# Substitutions in a nanobody against a carboxymuconolactone decarboxylase-like protein

The target was a carboxymuconolactone decarboxylase-like domain-containing protein from Bacillota.

Target sequence: MVDNCFGDYYTRQGLNYQERELMTFCYLAAQGGVEPQLEGHAEANIQNGNDYLFLIKVISQNLPLIGYPRSLNALRCATEAKAKVEEQ

Starting nanobody, numbered sequentially along the chain: QVQLVESGGGLVQAGGSLRLSCAASGFTVSENVMYWYRQAPGKEREWVAAILISGGSTRYADSVKGRFTISRDNAKNTVYLQMNSLKPEDTAVYYCNVDRIGEGLTVDEYWGQGTQVTVSA

The two are predicted to dock like this:
């Protein structure tokens, strides 16, 4: 019976796709000026379990860190992403 | 203070056309994604169309593609749904809807009262 640390190491220490997509969304929101990429990653988040309402909460939590213009931009991109996902 | 008021519904024969209007107040339609939904008797409310912020690009449910067109008039702060080639299956109450981004960067959902569309065979 091999309940080895190798398997635990990879699963315990790595971010999954959903977590990586959320992190990428947050970085792009903070960077600004990359609306196509920000919208595309918002779509990926919504399609993979970080839904629209959750992304709104994330942006709200980040407002003190990234400021009003970038937060407004991120809300607009997330809302457009929601509309695109709903079409599919 | 946000208000959405739909109008333009009515009775029309199959194959006919109607244009619905959604007059908005308390926010700017061009700065928000605007939606049309519909609800037929005994059915759940379903998404019909959206007009996006960027370039005013439009999205449609498969059941209405090629027959319905969403548009907006920014000067009148109004969203439209042009419905052509109407079918009895299009009979429903049509609702205007917005996920409105507020001044505090909150997002709140608003609905109009709805306008009845009835398509006779």
């Amino acid at each position: 019976m091999v309940d080895n640390c190798f398997g635990d190491y990879y699963t315990r220490q790595g971010l999954n796709y959903q977590e990586r997509e959320l992190m990428t969304f947050c970085y792009l929101a903070a960077q600004g000026g990359v609306e196509p990429q920000l919208e595309g990653h918002a779509e990926a988040n919504i399609q993979n379990g970080n839904d629209y309402l959750f992304l709104i909460k994330v942006i709200s939590q980040n407002l003190p860190l990234i400021g009003y213009p970038r937060s407004l931009n991120a809300l607009r991109c997330a809302t457009e992403a929601k509309a695109k996902v709903e079409e599919q | 203070q946000v208000q959405l008021v739909e109008s333009g519904g009515g009775l029309v024969q199959a194959g006919g056309s109607l244009r619905l209007s959604c007059a908005a107040s308390g926010f700017t339609v061009s700065e928000n994604v605007m939606y049309w939904y519909r609800q037929a008797p005994g059915k759940e409310r379903e998404w019909v169309a959206a007009i996006l912020i960027s370039g005013g690009s439009t999205r449609y449910a498969d059941s209405v593609k090629g027959r319905f067109t969403i548009s907006r008039d920014n000067a009148k702060n109004t969203v439209y749904l042009q419905m052509n080639s109407l079918k009895p299956e299009d009979t429903a109450v049509y609702y205007c809807n917005v996920d409105r981004i507020g001044e505090g960067l909150t997002v709140d959902e608003y609905w109009g009262q709805g306008t009845q569309v009835t398509v006779s065979a």

All structures and binding effects described here were computed, not measured.

## 1. Glu103Lys

The first candidate reversed the charge of the nanobody's Glu103, a CDR3 residue whose backbone formed a hydrogen bond with target Tyr68. Predicted binding was about the same, so the starting design remained the incumbent, the best design so far. Lys103 had no stable contact with the target, suggesting that neither the charge nor that bond mattered much.

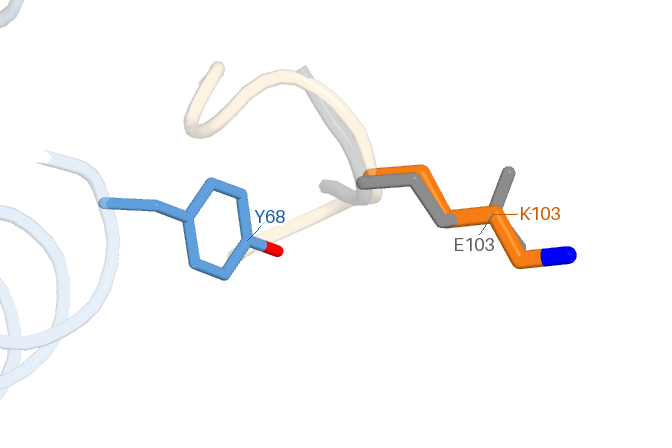
Glu103Lys beside target Tyr68, with the old side chain in gray, the new one in orange and target residues in blue. Throughout, dashed lines are the polar contacts of just the one model drawn; the text follows the consensus of the predictions, so the two can differ.

## 2. Ser54Thr

In CDR2, Ser54 hydrogen-bonded to target Glu80 through both backbone and side chain. With threonine there, the candidate was predicted to bind about as well as the incumbent and was not kept. Thr54 made the same bonds, as might be expected of a residue that retains the hydroxyl and adds only a methyl group.

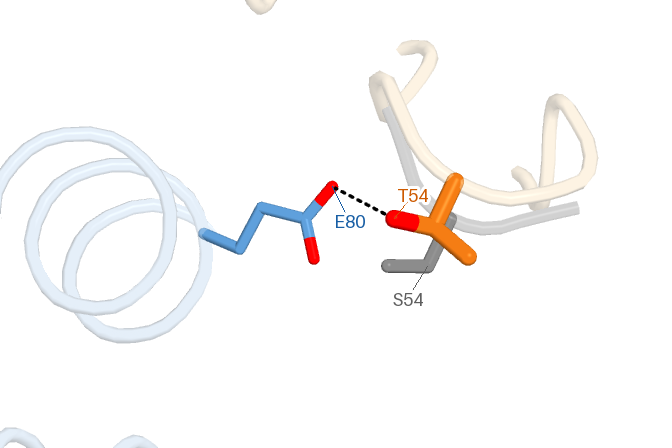
Ser54Thr beside target Glu80.

## 3. Gly104Ser

Gly104 in CDR3, which had no lasting contact with the target, became serine. This candidate was predicted to bind better and became the incumbent. The contacts did not explain the gain: Ser104 also stayed clear of the target, and the nanobody's Val107 lost its contact with target Tyr52. Serine allows fewer backbone conformations than glycine, so it may have steadied the loop.

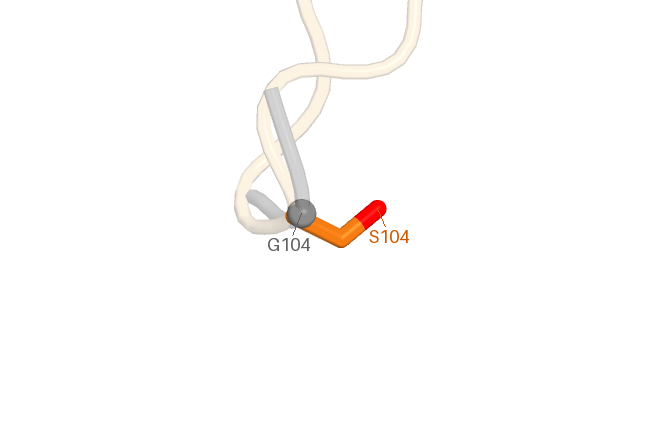
Gly104Ser, with no target residue close enough to be drawn.

## 4. Ser54Thr

Ser54Thr was tried again, now with Ser104 present and with Ser54 still hydrogen-bonded to target Glu80. It made no appreciable difference to predicted binding, and the incumbent stayed. Threonine again preserved the bonds, apparently gaining nothing from its methyl group.

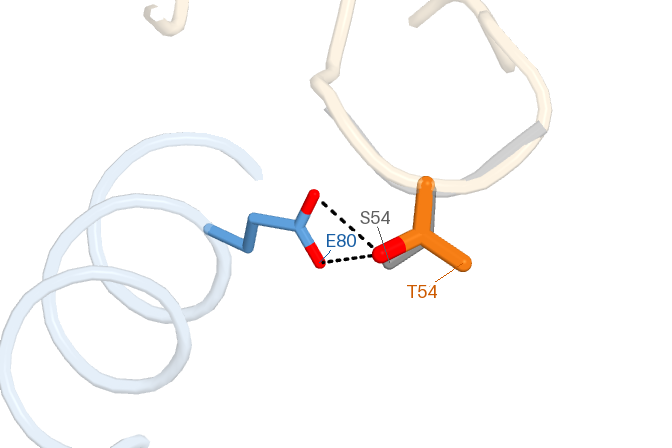
Ser54Thr and target Glu80.

## 5. Thr106Ile

Thr106, another CDR3 residue without a stable target contact, was replaced by isoleucine, which is also branched at the beta carbon but is nonpolar. The candidate was predicted to bind much like the incumbent and was set aside. Ile106 found no partner on the target either.

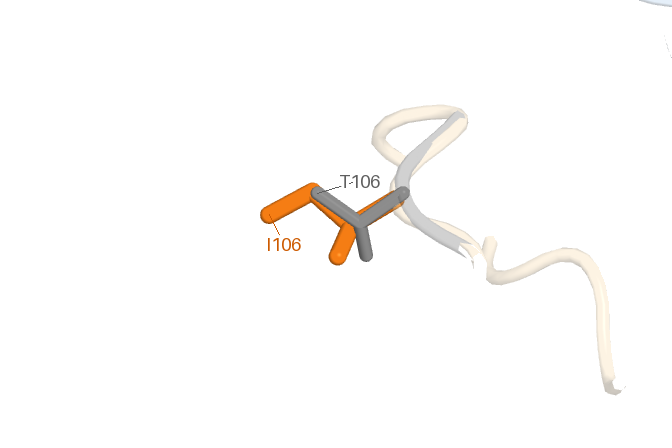
Thr106Ile, with no target residue near enough to show.

## 6. Tyr35Phe and Ser54Thr

This candidate removed the hydroxyl from Tyr35 in CDR1, which rested against target Ala83, and put threonine in place of Ser54, the hydrogen-bonding partner of target Glu80. It was predicted to bind more tightly, and both substitutions were carried forward.

Phe35 lay against target Thr79 and Lys82 as well as Ala83, while Thr54 kept only its backbone bond in this model. Because Ser54Thr alone had been neutral on the same incumbent, Tyr35Phe was the likelier cause. Without its hydroxyl, the ring could probably settle closer to the nonpolar parts of these helical residues.

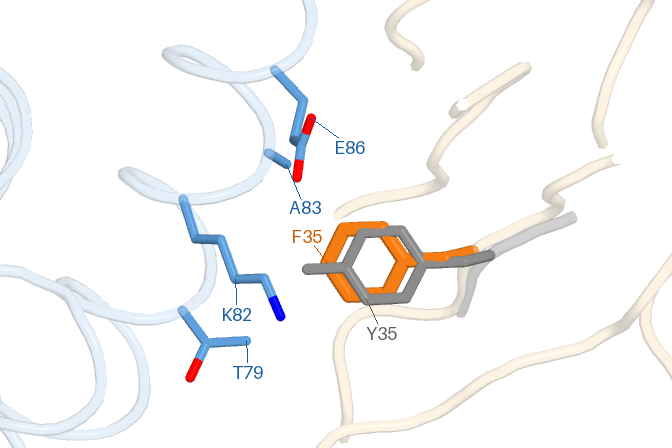
Tyr35Phe among target Thr79, Lys82, Ala83 and Glu86.

## 7. Thr106Ile

Thr106, still without a persistent target contact, was changed to isoleucine in the design that now carried Phe35 and Thr54. This time the candidate was predicted to bind better, and it took over as incumbent. Ile106 made no stable contact, so the interface offered no explanation. The contrast with candidate 5 could reflect dependence on the surrounding sequence or variation between predictions.

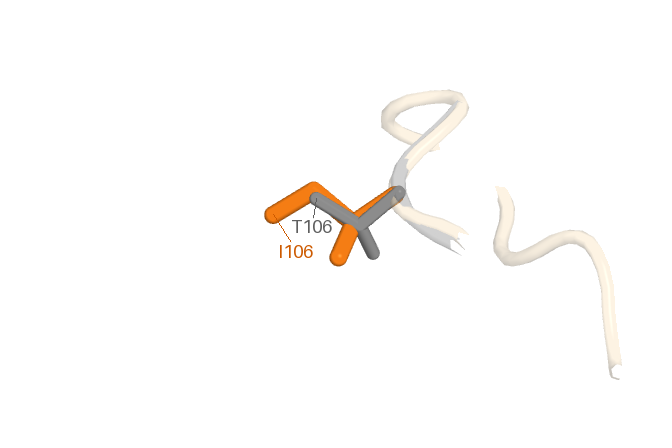
Thr106Ile, with no target residue within drawing range.

## 8. Phe35Ile

Isoleucine replaced the nanobody's Phe35, whose ring lay against target Lys82 and Ala83 in the incumbent. The candidate was predicted to bind far more weakly and was dropped. Ile35 only grazed target Ala83 and Glu86. Being nonpolar was evidently not enough: a shorter, branched side chain probably lacked the ring's reach and flat face.

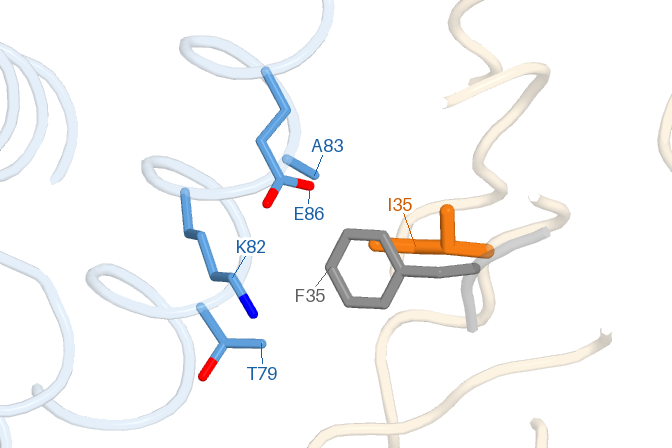
Phe35Ile with target Thr79, Lys82, Ala83 and Glu86.

## 9. Val33Asp

Val33 in CDR1 sat against target Thr79 and Glu80, and this candidate changed it to aspartate. It was predicted to bind much worse, leaving the incumbent in place. No reliable binding arrangement emerged, so the new contacts were unknown. A plausible reason was that aspartate would bury a negative charge beside the already negative Glu80.

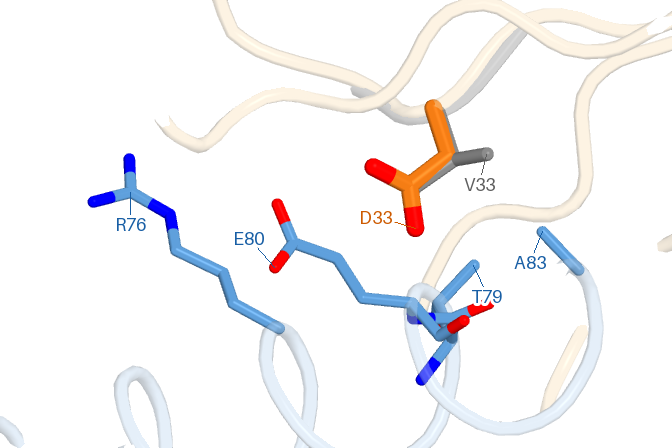
Val33Asp laid onto the earlier design's pose, near target Arg76, Thr79, Glu80 and Ala83.

## 10. Leu52Ile and Leu105Gln

Two nanobody leucines changed together. Leu52 in CDR2, which touched target Glu80, became isoleucine, and Leu105 in CDR3, which nestled among target Leu63, Tyr68, Ser71, Leu72 and Leu75, became glutamine. The result was predicted to bind far worse and was discarded, and its position on the target was uncertain. A polar amide seemed poorly suited to that largely hydrophobic patch, but the altered branching at position 52 could also have contributed.

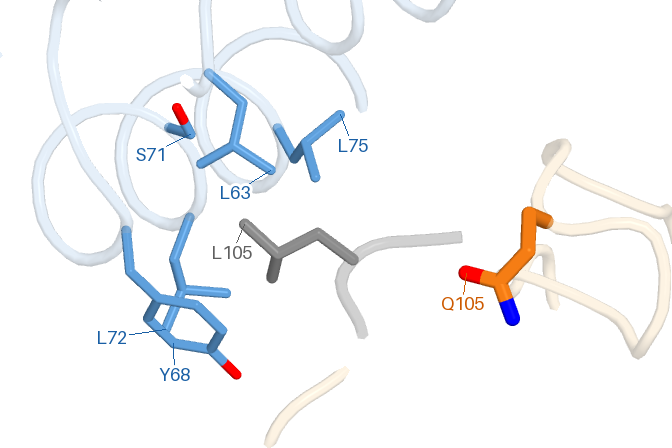
Leu105Gln laid onto the earlier design's pose, among target Leu63, Tyr68, Ser71, Leu72 and Leu75.

## 11. Phe35Tyr

Here the nanobody's Phe35, in contact with target Lys82 and Ala83, reverted to tyrosine. Predicted binding became much weaker, so phenylalanine stayed. Tyr35 touched only Ala83, and a new contact between the nanobody's Leu52 and target Lys84 did not compensate. This candidate isolated the hydroxyl, supporting the inference that the site suited a ring with no polar tip.

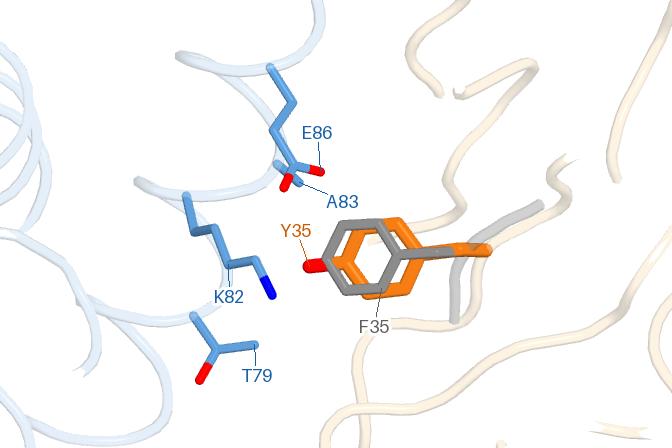
Phe35Tyr beside target Thr79, Lys82, Ala83 and Glu86.

## 12. Ile53Tyr and Val107Gln

Ile53 in CDR2 leaned on target Arg76 and made a backbone hydrogen bond to Glu80, while Val107 in CDR3 touched target Ile56 and Leu75. With tyrosine and glutamine in their respective places, the candidate was predicted to bind far more weakly and was not retained. The modelled complex was too uncertain to yield contacts. Tyrosine may have been too bulky, or glutamine too polar for its hydrophobic neighbours; the two effects could not be separated.

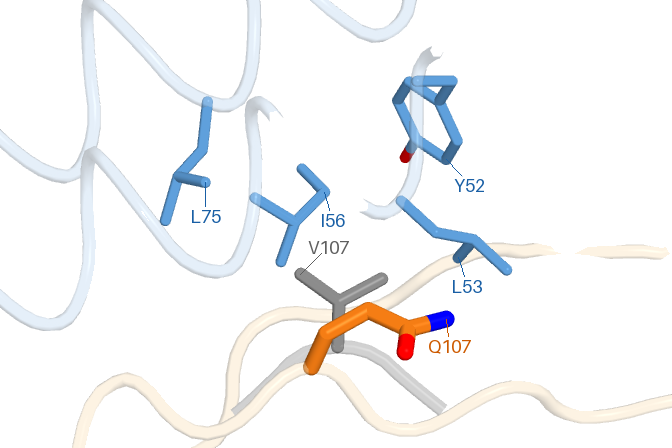
Val107Gln near target Tyr52, Leu53, Ile56 and Leu75.

## 13. Phe35Tyr and Thr54Asp

This candidate paired tyrosine at Phe35, the nanobody's contact with target Lys82 and Ala83, with aspartate at Thr54, which in the incumbent bonded to target Glu80 through backbone and side chain. It was predicted to bind much worse, and neither substitution was kept.

Tyr35 again reached only Ala83. Asp54 retained the backbone bond but replaced the side-chain bond with a negative charge close to Glu80. Repulsion was plausible, but Phe35Tyr alone had already caused a large predicted loss, so the cost of aspartate remained unknown.

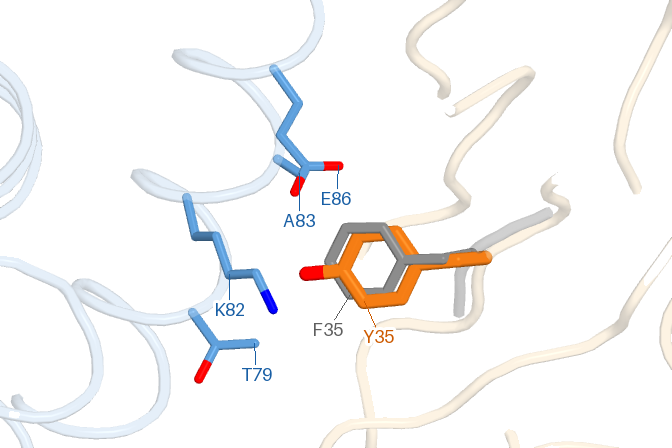
Phe35Tyr shown with target Thr79, Lys82, Ala83 and Glu86.

## 14. Phe35Leu and Val107Glu

Leucine replaced the nanobody's Phe35, next to target Lys82 and Ala83, and glutamate replaced its Val107, next to target Ile56 and Leu75. This combination was predicted to bind far worse than the incumbent, which stood. It could not be placed reliably on the target. Losing the ring and forcing a charge against hydrophobic residues were both credible causes, and neither could be singled out.

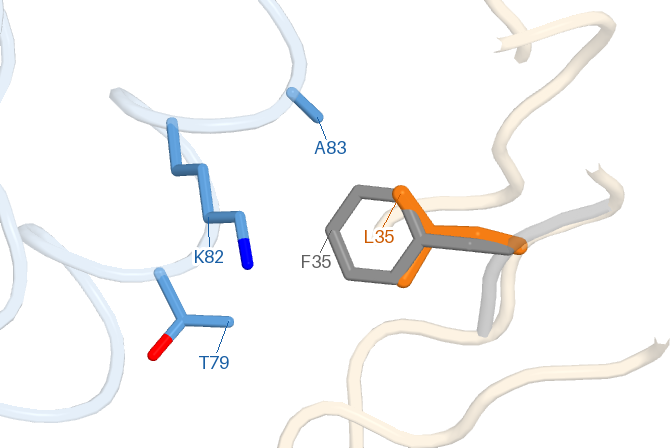
Phe35Leu laid onto the earlier design's pose, beside target Thr79, Lys82 and Ala83.

## 15. Asp99Val

Asp99 in CDR3 touched target Tyr52 and formed a salt bridge with target Lys82. With valine in its place, the candidate was predicted to bind more tightly and became the new incumbent.

Val99 gave up the salt bridge but lay against both Tyr52 and Ile56, and the nanobody's Leu52 gained a contact with target Ala83. Burying a carboxylate means stripping away its water, a cost that a salt bridge does not always repay. This site probably suited a small hydrophobic group better.

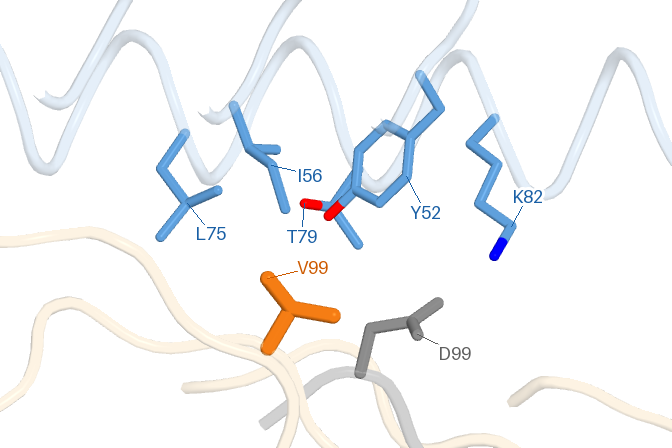
Asp99Val among target Tyr52, Ile56, Leu75, Thr79 and Lys82.

## 16. Val99Glu and Ile101Leu

In CDR3, glutamate replaced Val99, which touched target Tyr52 and Ile56, and leucine replaced Ile101, which in the incumbent lay against target Leu63, Tyr68, Ser71 and Leu72. The candidate was predicted to bind much more weakly and was rejected. No dependable model of the complex resulted. Harm from restoring a carboxylate at position 99 would fit candidate 15, although the change of shape at position 101 could not be excluded.

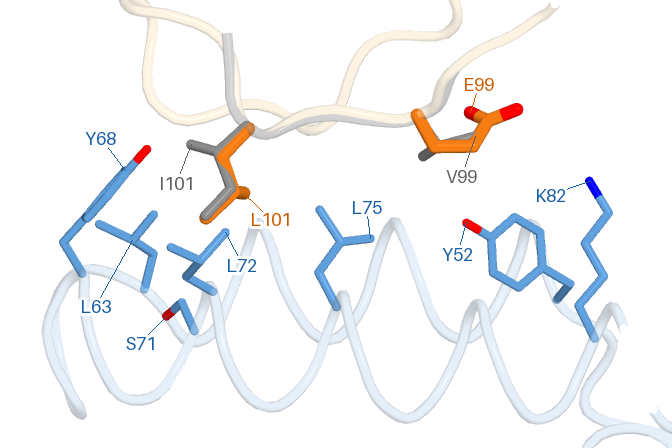
Val99Glu and Ile101Leu with target Tyr52, Leu63, Tyr68, Ser71, Leu72, Leu75 and Lys82.

## 17. Arg59Asn

Arg59 in CDR2 became asparagine. The arginine had lain against target Lys84 and Glu87, forming a salt bridge with Glu87 despite the nearby positive charge of Lys84. The candidate was predicted to bind far worse, and Arg59 stayed.

Asn59 still touched and hydrogen-bonded to Glu87, but the salt bridge and the Lys84 contact disappeared, as did the contact between the nanobody's Leu52 and target Ala83. Arginine's length and charge apparently outweighed any repulsion from Lys84.

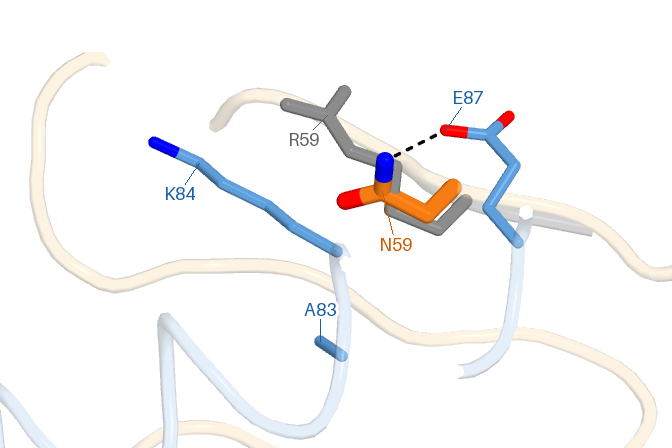
Arg59Asn near target Ala83, Lys84 and Glu87.

## The best design and what the target wants

Candidate 15 was the best overall, carrying Tyr35Phe, Ser54Thr, Asp99Val, Gly104Ser and Thr106Ile. It was predicted to bind far better than the starting nanobody, and its interface was modelled with confidence.

Final sequence: QVQLVESGGGLVQAGGSLRLSCAASGFTVSENVMFWYRQAPGKEREWVAAILITGGSTRYADSVKGRFTISRDNAKNTVYLQMNSLKPEDTAVYYCNVVRIGESLIVDEYWGQGTQVTVSA

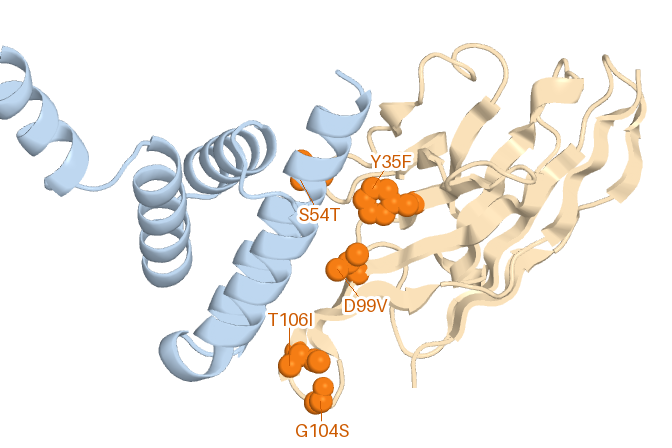
The final complex, with the target in pale blue, the nanobody in pale orange and the side chains that differ from the start as orange spheres.

The predictions favored hydrophobic CDR3 side chains over the target's nonpolar helical surface: Val99 against Tyr52 and Ile56, Ile101 and Leu105 around Leu63 and Tyr68, and Val107 against Ile56, Ile59 and Leu75. Only at position 99 was this preference tested by a single substitution. Ser104 and Ile106 were also favored, for reasons the contacts left open.

Along the target helix from Arg76 to Glu87, the predictions favored a plain aromatic ring at nanobody position 35, a small nonpolar residue at 33, and a long, positive side chain at 59. Serine or threonine at 54 could bond to target Glu80, flanked by the nanobody's aliphatic Leu52 and Ile53. The framework residues Tyr37, Trp47, Tyr60 and Lys65 also contacted this helix but were never varied.

The clearest changes to avoid, according to the predictions, were tyrosine or isoleucine at 35, aspartate at 33 and asparagine at 59. Acidic residues at 54 and 99 and polar ones at 105 and 107 also looked unfavorable, though that evidence came mostly from paired substitutions.